The target is a DUF86 domain-containing protein from Methanospirillum hungatei.

Target sequence: MTNKERIRNSIRLLDQYIDELNKIFPENYDEYKKSLIIRRSSERQIQIIIEQINDICAMLYRYVCSGIAGDELSILEKLSEHCLSTELCEKIRHMKGFRNILVHGYTSLNDALVYNNIFHGRAYIYQFMEEVEDCLKKLH

Starting binder: GRVKEMKNELINELIEEGKGMSEEEAKKHMKEKLMEFFNEYEPGVLSEREIEEIVDDLVYMMMLYLAQ

This is the structural model for those sequences.
Amino acid sequence: MTNKERIRNSIRLLDQYIDELNKIFPENYDEYKKSLIIRRSSERQIQIIIEQINDICAMLYRYVCSGIAGDELSILEKLSEHCLSTELCEKIRHMKGFRNILVHGYTSLNDALVYNNIFHGRAYIYQFMEEVEDCLKKLH
Amino acid sequence: GRVKEMKNELINELIEEGKGMSEEEAKKHMKEKLMEFFNEYEPGVLSEREIEEIVDDLVYMMMLYLAQ
Repeated sequence: MTNKERIRNSIRLLDQYIDELNKIFPENYDEYKKSLIIRRSSERQIQIIIEQINDICAMLYRYVCSGIAGDELSILEKLSEHCLSTELCEKIRHMKGFRNILVHGYTSLNDALVYNNIFHGRAYIYQFMEEVEDCLKKLH
Repeated sequence: GRVKEMKNELINELIEEGKGMSEEEAKKHMKEKLMEFFNEYEPGVLSEREIEEIVDDLVYMMMLYLAQ
């Protein structure tokens, strides 16, 4: 299996995860607030999605950037120099921060903040899949 | 536990207070308060840089919410 095929398979899985999120995540906050099951499943699903994005970034970095250790630039800084837009990489950085906040439970008292970040974050997940595919097309 | 509950209460209070501040003011205020909290109750658990990253992420989430 080629590196391109591996990354594309991971994108297919990401697409499945976002479809699953859309089936459980309500389009209004009141439904989100009222259901512990919806809140917990949405939080877990977005964490799975962000972890998958991080894995795809690592694979793409290794494939595109020839992975030389010793540089203080992060994976996302390297990717923004080579194939992903700077705007998207900033959003992915914020997604990583959001995932860390969820894992540590820092926002357990603020369901509205969490809801809003999931609601608006979905667009960048679709943009990520599009930009990764475009990057892969350029690599032959 | 109790420290985790105190932390969550502090973070929620900082988010509410930050709604009336500029982004820079909110970051500075949250960093100061979270540095005090971690130094007192969880010393050595997070570096100043790691706390600053948490603050940046919380302020970003807050500003995204307020833009709605």

All structures and binding outcomes here are computer predictions, not measurements.

## Design 1: position 65

Swapping binder tyrosine 65 to lysine is expected to reduce affinity. From the binder's third helix, the tyrosine lies against target Ala112, Leu113 and Asn116. Lysine keeps the last two but loses Ala112, and its charged, flexible chain probably covers this largely nonpolar patch less well.

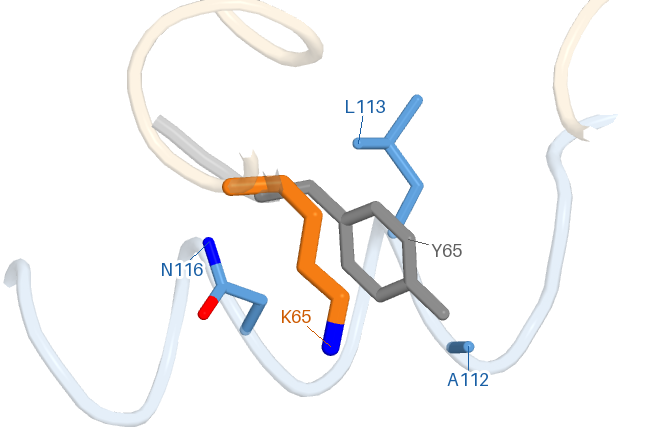
Tyrosine 65 to lysine, with the old side chain gray, the new one orange, and target Ala112, Leu113 and Asn116 blue. Only one of the repeated predictions is pictured each time, with dashes for its possible hydrogen bonds; the discussion ignores those that don't recur across predictions.

## Design 2: positions 57 and 61

With binder aspartate 57 to threonine and methionine 61 to threonine, the design ranks far lower. In the incumbent, Asp57 rests on target Gly97 and Ile101, while Met61 reaches Phe98, Ile101, Leu113 and Asn117. The model cannot place the variant reliably. Shortening the well-surrounded methionine is a plausible cause, but the swaps come together.

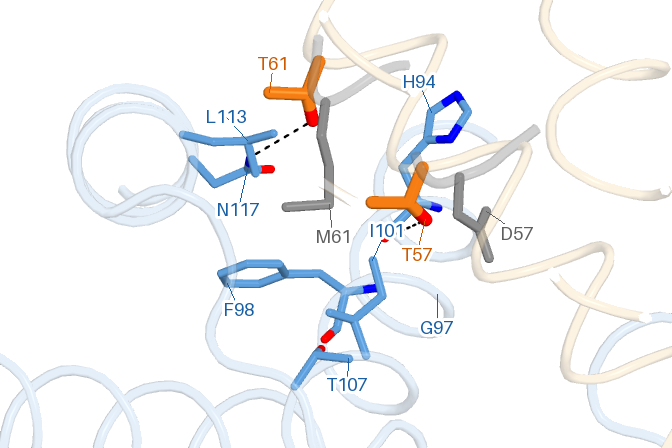
Threonines at 57 and 61, with target residues including Gly97, Phe98, Ile101 and Leu113.

## Design 3: position 61

Changing binder methionine 61 to valine brings a large predicted loss. Again no dependable binding mode emerges, so one swap here is enough to unsettle the complex. Valine is hydrophobic but short and branched, which suggests that the pocket formed by target Phe98, Ile101 and Leu113 needs methionine's reach.

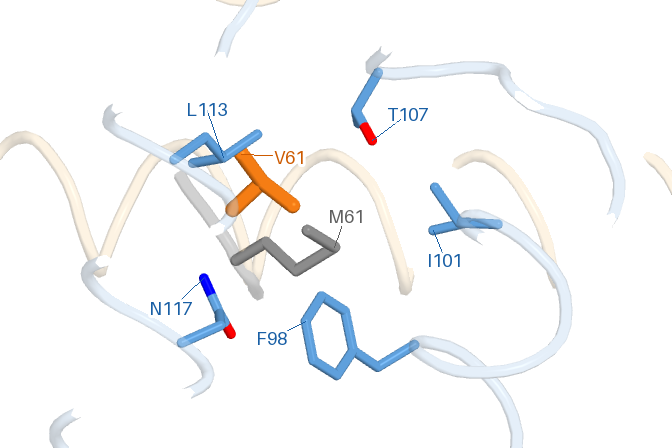
Methionine 61 to valine, laid onto the earlier pose, near target Phe98, Ile101, Leu113 and Asn117.

## Design 4: position 65

Binder tyrosine 65 to tryptophan is predicted to bind more weakly. The larger ring touches the same target residues, Ala112, Leu113 and Asn116, so the contacts do not explain the drop.

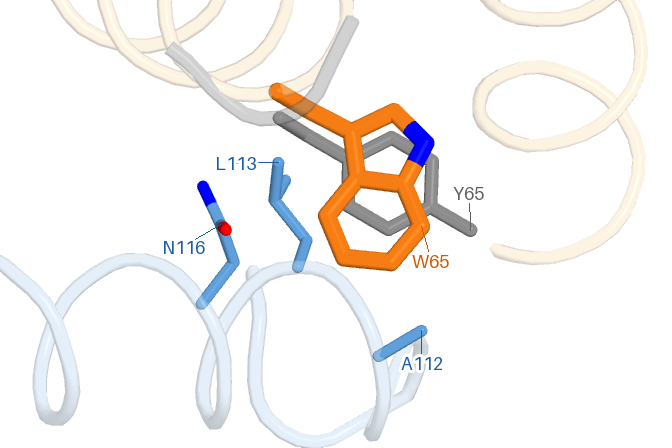
Tyrosine 65 to tryptophan beside target Ala112, Leu113 and Asn116.

## Design 5: position 60

The swap of binder tyrosine 60 to threonine makes binding less likely, by the model. Tyrosine hydrogen-bonds to target Lys91 and leans on His94. Threonine keeps only His94, apparently too short to reach the lysine, and binder Leu64 also loses contact with target Asn117.

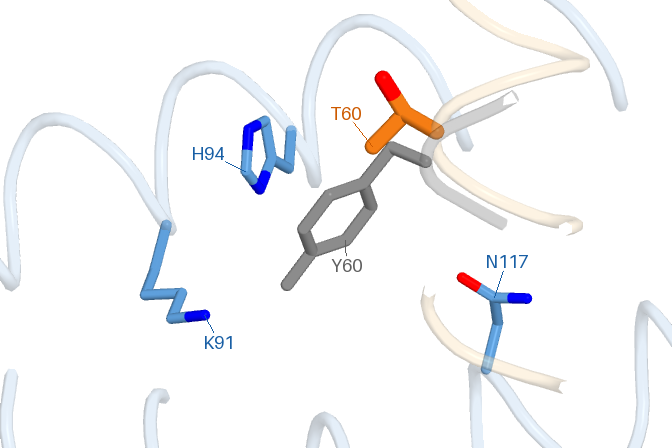
Tyrosine 60 to threonine, with target Lys91, His94 and Asn117.

## Design 6: position 57

Binder aspartate 57 to methionine ranks lower. Methionine adds target His94, Phe98 and Asn117 to the aspartate's Gly97 and Ile101, but the binder shifts. It finds new contacts elsewhere while losing others, including the hydrogen bond from its Asn12 to target Asn110. The longer side chain may crowd a spot where the helices approach closely.

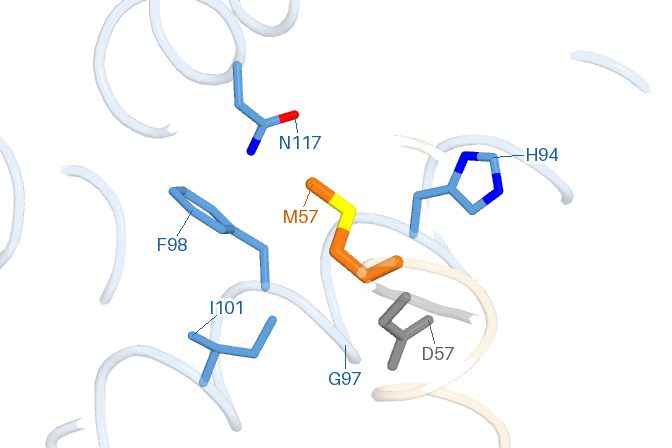
Aspartate 57 to methionine among target His94, Gly97, Phe98, Ile101 and Asn117.

## Design 7: position 57

Replacing binder aspartate 57 with alanine is expected to enhance affinity, and this design becomes the incumbent. Alanine touches only target Gly97. A methyl group plausibly suits the space opposite a glycine and avoids burying a charge.

The binder shifts here too. In its first helix, Lys7 now hydrogen-bonds to the backbone of target His104, Asn8 bonds to target Thr107, and Ile15 meets target Leu113. The same Asn110 bond is lost as with methionine, so that loss alone does not decide the outcome.

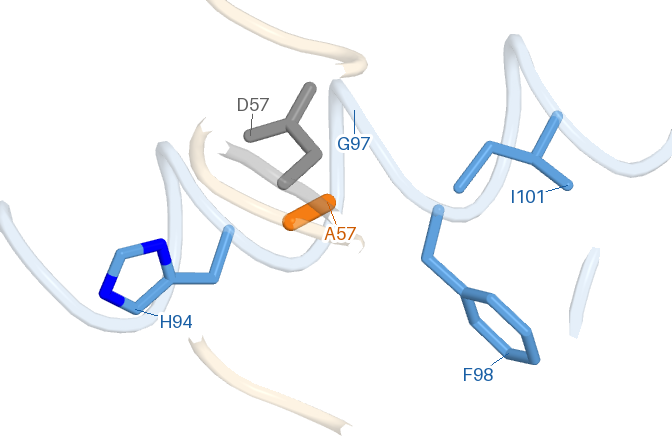
Aspartate 57 to alanine, with target His94, Gly97, Phe98 and Ile101.

## Design 8: positions 49 and 57

Pairing binder arginine 49 to glutamine with alanine 57 to arginine gives a large predicted loss. The model no longer settles on a credible complex. Arg49 only grazes target Ser74 in the incumbent, so the likelier cause is a long, charged side chain facing target Gly97, though neither swap is tested alone.

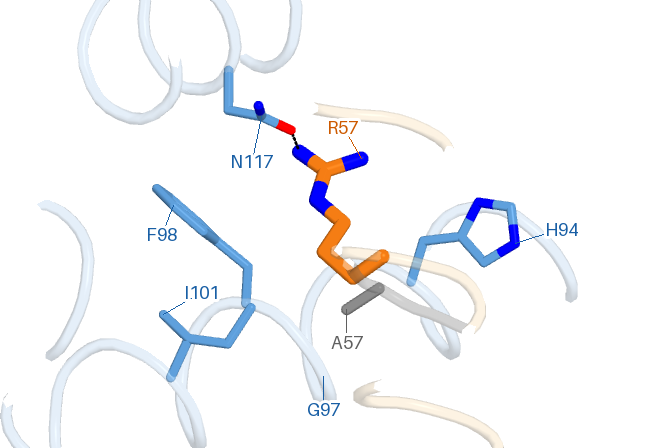
Alanine 57 to arginine near target His94, Gly97, Phe98, Ile101 and Asn117.

## Design 9: position 50

Binder glutamate 50 to proline is predicted to bind much more weakly. Glutamate merely brushes target Asn100, and proline makes no consistent contact. Proline lacks a backbone amide hydrogen and may distort the third helix. Contacts do change elsewhere: binder Lys7 and Asn8 lose their hydrogen bonds, while binder Glu53 gains one to target Asn100.

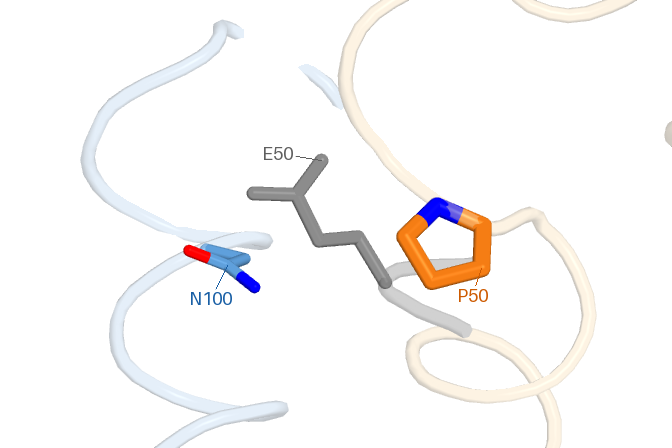
Glutamate 50 to proline, with target Asn100.

## Design 10: position 7

Turning binder lysine 7 to leucine is expected to enhance affinity greatly, making this the new incumbent. Lysine sits against target His104 and Gly105, bonding to the His104 backbone. Leucine instead nestles against Tyr106 and Leu109 in the same target loop. Binder Phe38 also comes into contact with Tyr106, and the bond from binder Asn12 to target Asn110 returns. A hydrophobic cluster around the loop's tyrosine seems worth more than the lysine's hydrogen bond.

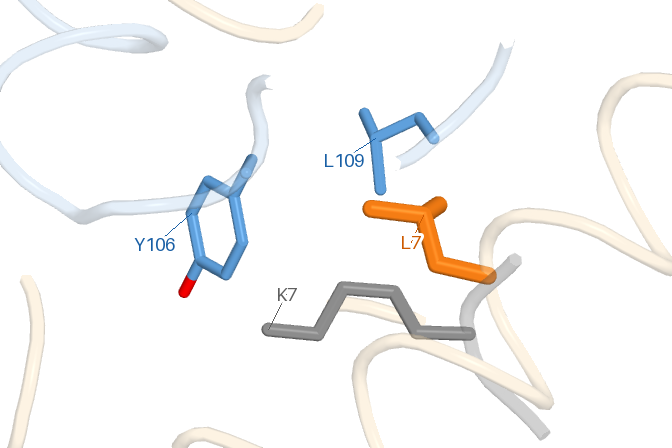
Lysine 7 to leucine, with the old binder laid onto the new pose, beside target Tyr106 and Leu109.

## Design 11: positions 38 and 57

The design carrying binder phenylalanine 38 to methionine and alanine 57 to glycine ranks far lower. Methionine, in the second helix, does not sustain the phenylalanine's contact with target Tyr106. Glycine only skims the surface around target Gly97 and may also loosen its helix. Either swap could account for the drop.

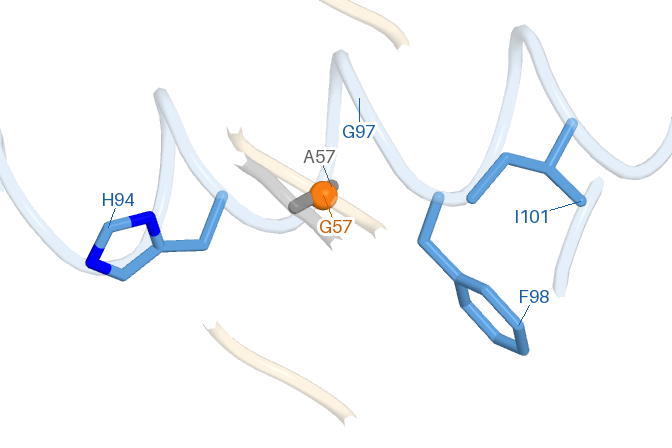
Alanine 57 to glycine opposite target His94, Gly97, Phe98 and Ile101.

## Design 12: position 62

Binder methionine 62 to isoleucine leaves predicted affinity about the same, and the incumbent stays. Isoleucine has only a faint hold on target Leu113, where methionine rests directly, but binder Ile15 moves into contact with that leucine and may compensate.

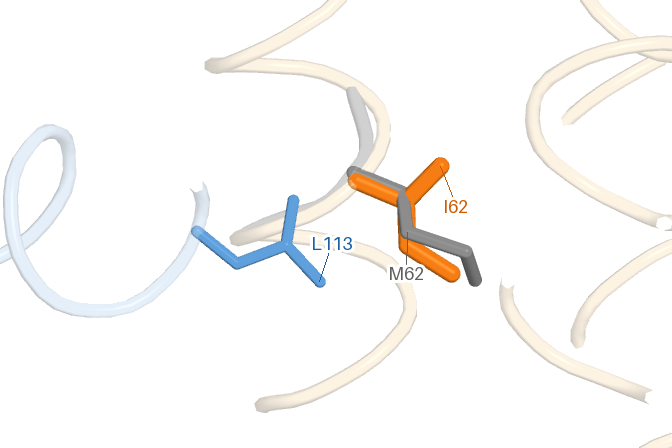
Methionine 62 to isoleucine beside target Leu113.

## Design 13: position 38

With binder phenylalanine 38 to glycine, binding is far less likely, by the model. The contact from this position to target Tyr106 disappears, and although binder Ile11 picks up the tyrosine, binder Met61 and Met62 both lose target Leu113. These wider changes suggest that the ring supports the binder's shape as well as the cluster around Tyr106.

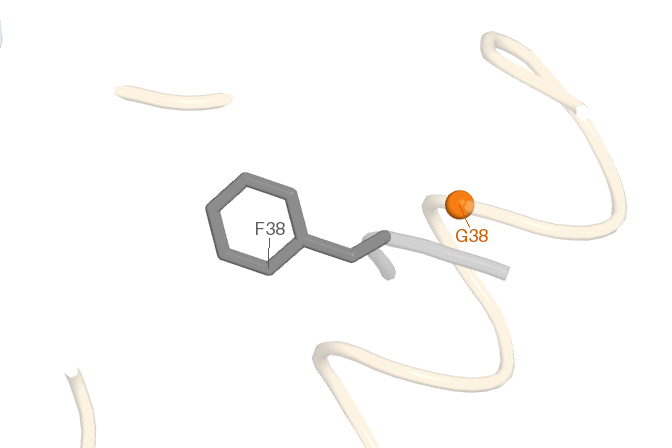
Phenylalanine 38 to glycine, with the old binder laid onto the new pose and no target residue close enough to draw.

## Design 14: positions 60 and 62

Binder tyrosine 60 to glutamine, together with methionine 62 to phenylalanine, yields a predicted loss. Glutamine keeps target His94 but gives up Lys91, as threonine does, while phenylalanine preserves the contact with target Leu113. This points toward position 60 without isolating it.

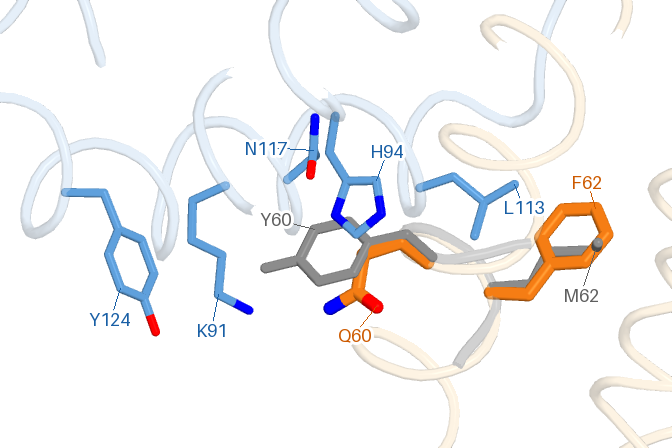
Glutamine 60 and phenylalanine 62, with target Lys91, His94, Leu113, Asn117 and Tyr124.

## Design 15: positions 54 and 60

Combining binder isoleucine 54 to asparagine with tyrosine 60 to phenylalanine is expected to reduce affinity. Phenylalanine retains target Lys91 and His94. Asparagine stays on target Ile101 but loses Asn100, and binder Leu46 and Glu53 let go of target His104 and Asn100, respectively. A polar group beside Ile101 may be the problem, though the missing tyrosine hydroxyl could also matter.

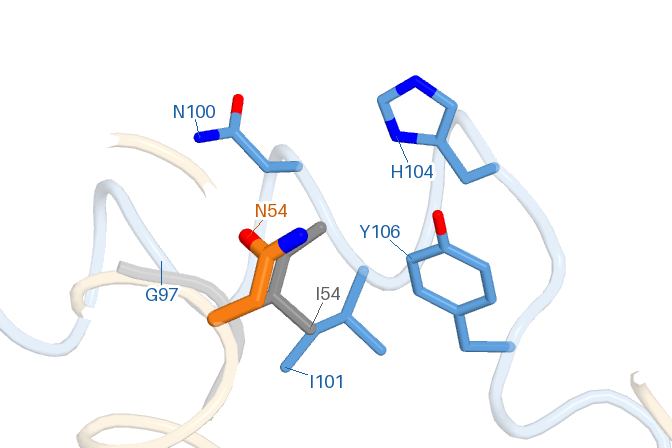
Isoleucine 54 to asparagine, with target Gly97, Asn100, Ile101, His104 and Tyr106.

## Design 16: positions 43 and 53

Binder proline 43 to serine plus glutamate 53 to isoleucine is predicted to bind more tightly, and both swaps enter the incumbent. Position 43 has no lasting target contact before or after. Isoleucine gives up the glutamate's salt bridge to target Lys96 and hydrogen bond to Asn100 for light contact with them and with Leu73, Arg93 and Gly97.

Binder Glu42 gains a hydrogen bond to target Tyr106, perhaps because removing the neighboring proline frees the backbone. Neither swap can be credited alone.

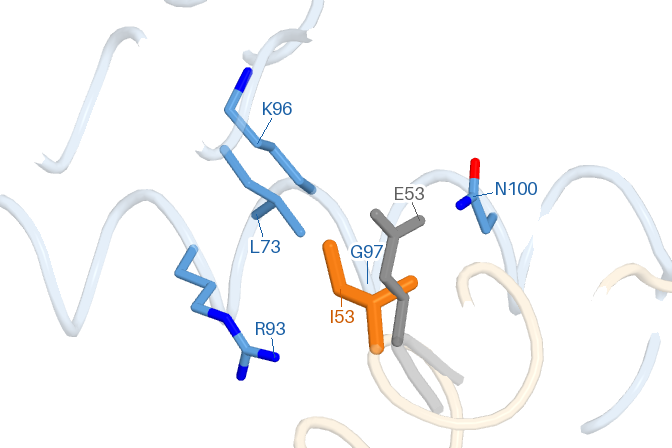
Glutamate 53 to isoleucine near target Leu73, Arg93, Lys96, Gly97 and Asn100.

## Design 17: positions 57 and 65

Predicted affinity is essentially unchanged by binder alanine 57 to threonine with tyrosine 65 to leucine, so the incumbent stands. Threonine touches target His94, Phe98 and Ile101 as well as Gly97, and leucine keeps the tyrosine's contacts with target Leu113 and Asn116. Binder Gln68 gains a hydrogen bond to target His120, while binder Asp56 loses its salt bridge to target Arg93. Both swaps may be tolerated, or their effects may cancel.

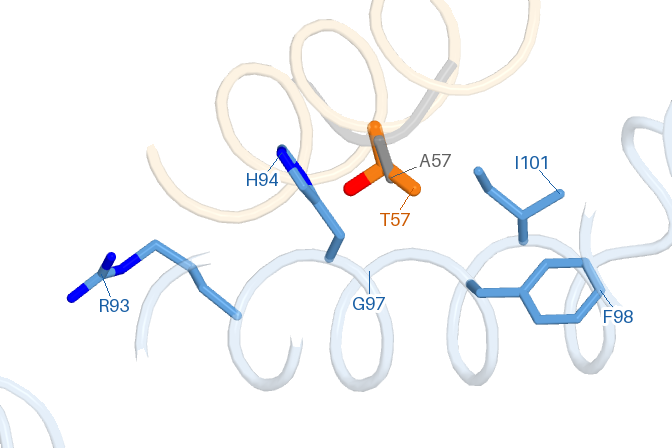
Alanine 57 to threonine, with target Arg93, His94, Gly97, Phe98 and Ile101.

## The resulting binder

The best design overall is design 16, which carries aspartate 57 to alanine, lysine 7 to leucine, proline 43 to serine and glutamate 53 to isoleucine. It ranks far higher than the start, and the model is confident in its interface.

Final binder: GRVKEMLNELINELIEEGKGMSEEEAKKHMKEKLMEFFNEYESGVLSEREIEIIVDALVYMMMLYLAQ

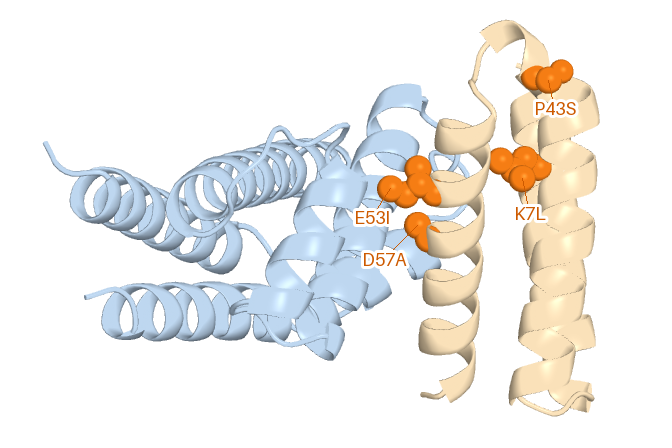
The final complex, with the target pale blue, the binder pale orange, and side chains that differ from the start as orange spheres.

## What the target wants

The predictions favor a hydrophobic cradle for target Tyr106, built from binder Leu7, Phe38, Leu46 and Ile54, with binder Glu42 supplying a hydrogen bond. Along the third helix, they favor a long nonpolar methionine at 61, reaching target Phe98 and Leu113, and a small, uncharged residue at 57 opposite target Gly97. Alanine has the best support there, and threonine may be acceptable.

Tyrosine is the preferred choice at binder 60, against target Lys91 and His94. Tyrosine, or possibly leucine, suits binder 65 against target Leu113 and Asn116. Position 62 tolerates isoleucine, and the salt bridge from 53 appears dispensable.

The model disfavors long side chains at 57, short branched ones at 61, lysine or tryptophan at 65, proline at 50 and loss of the ring at 38. Glycine at 57 and a polar residue at 54 are also suspect, though each appears only in a paired swap.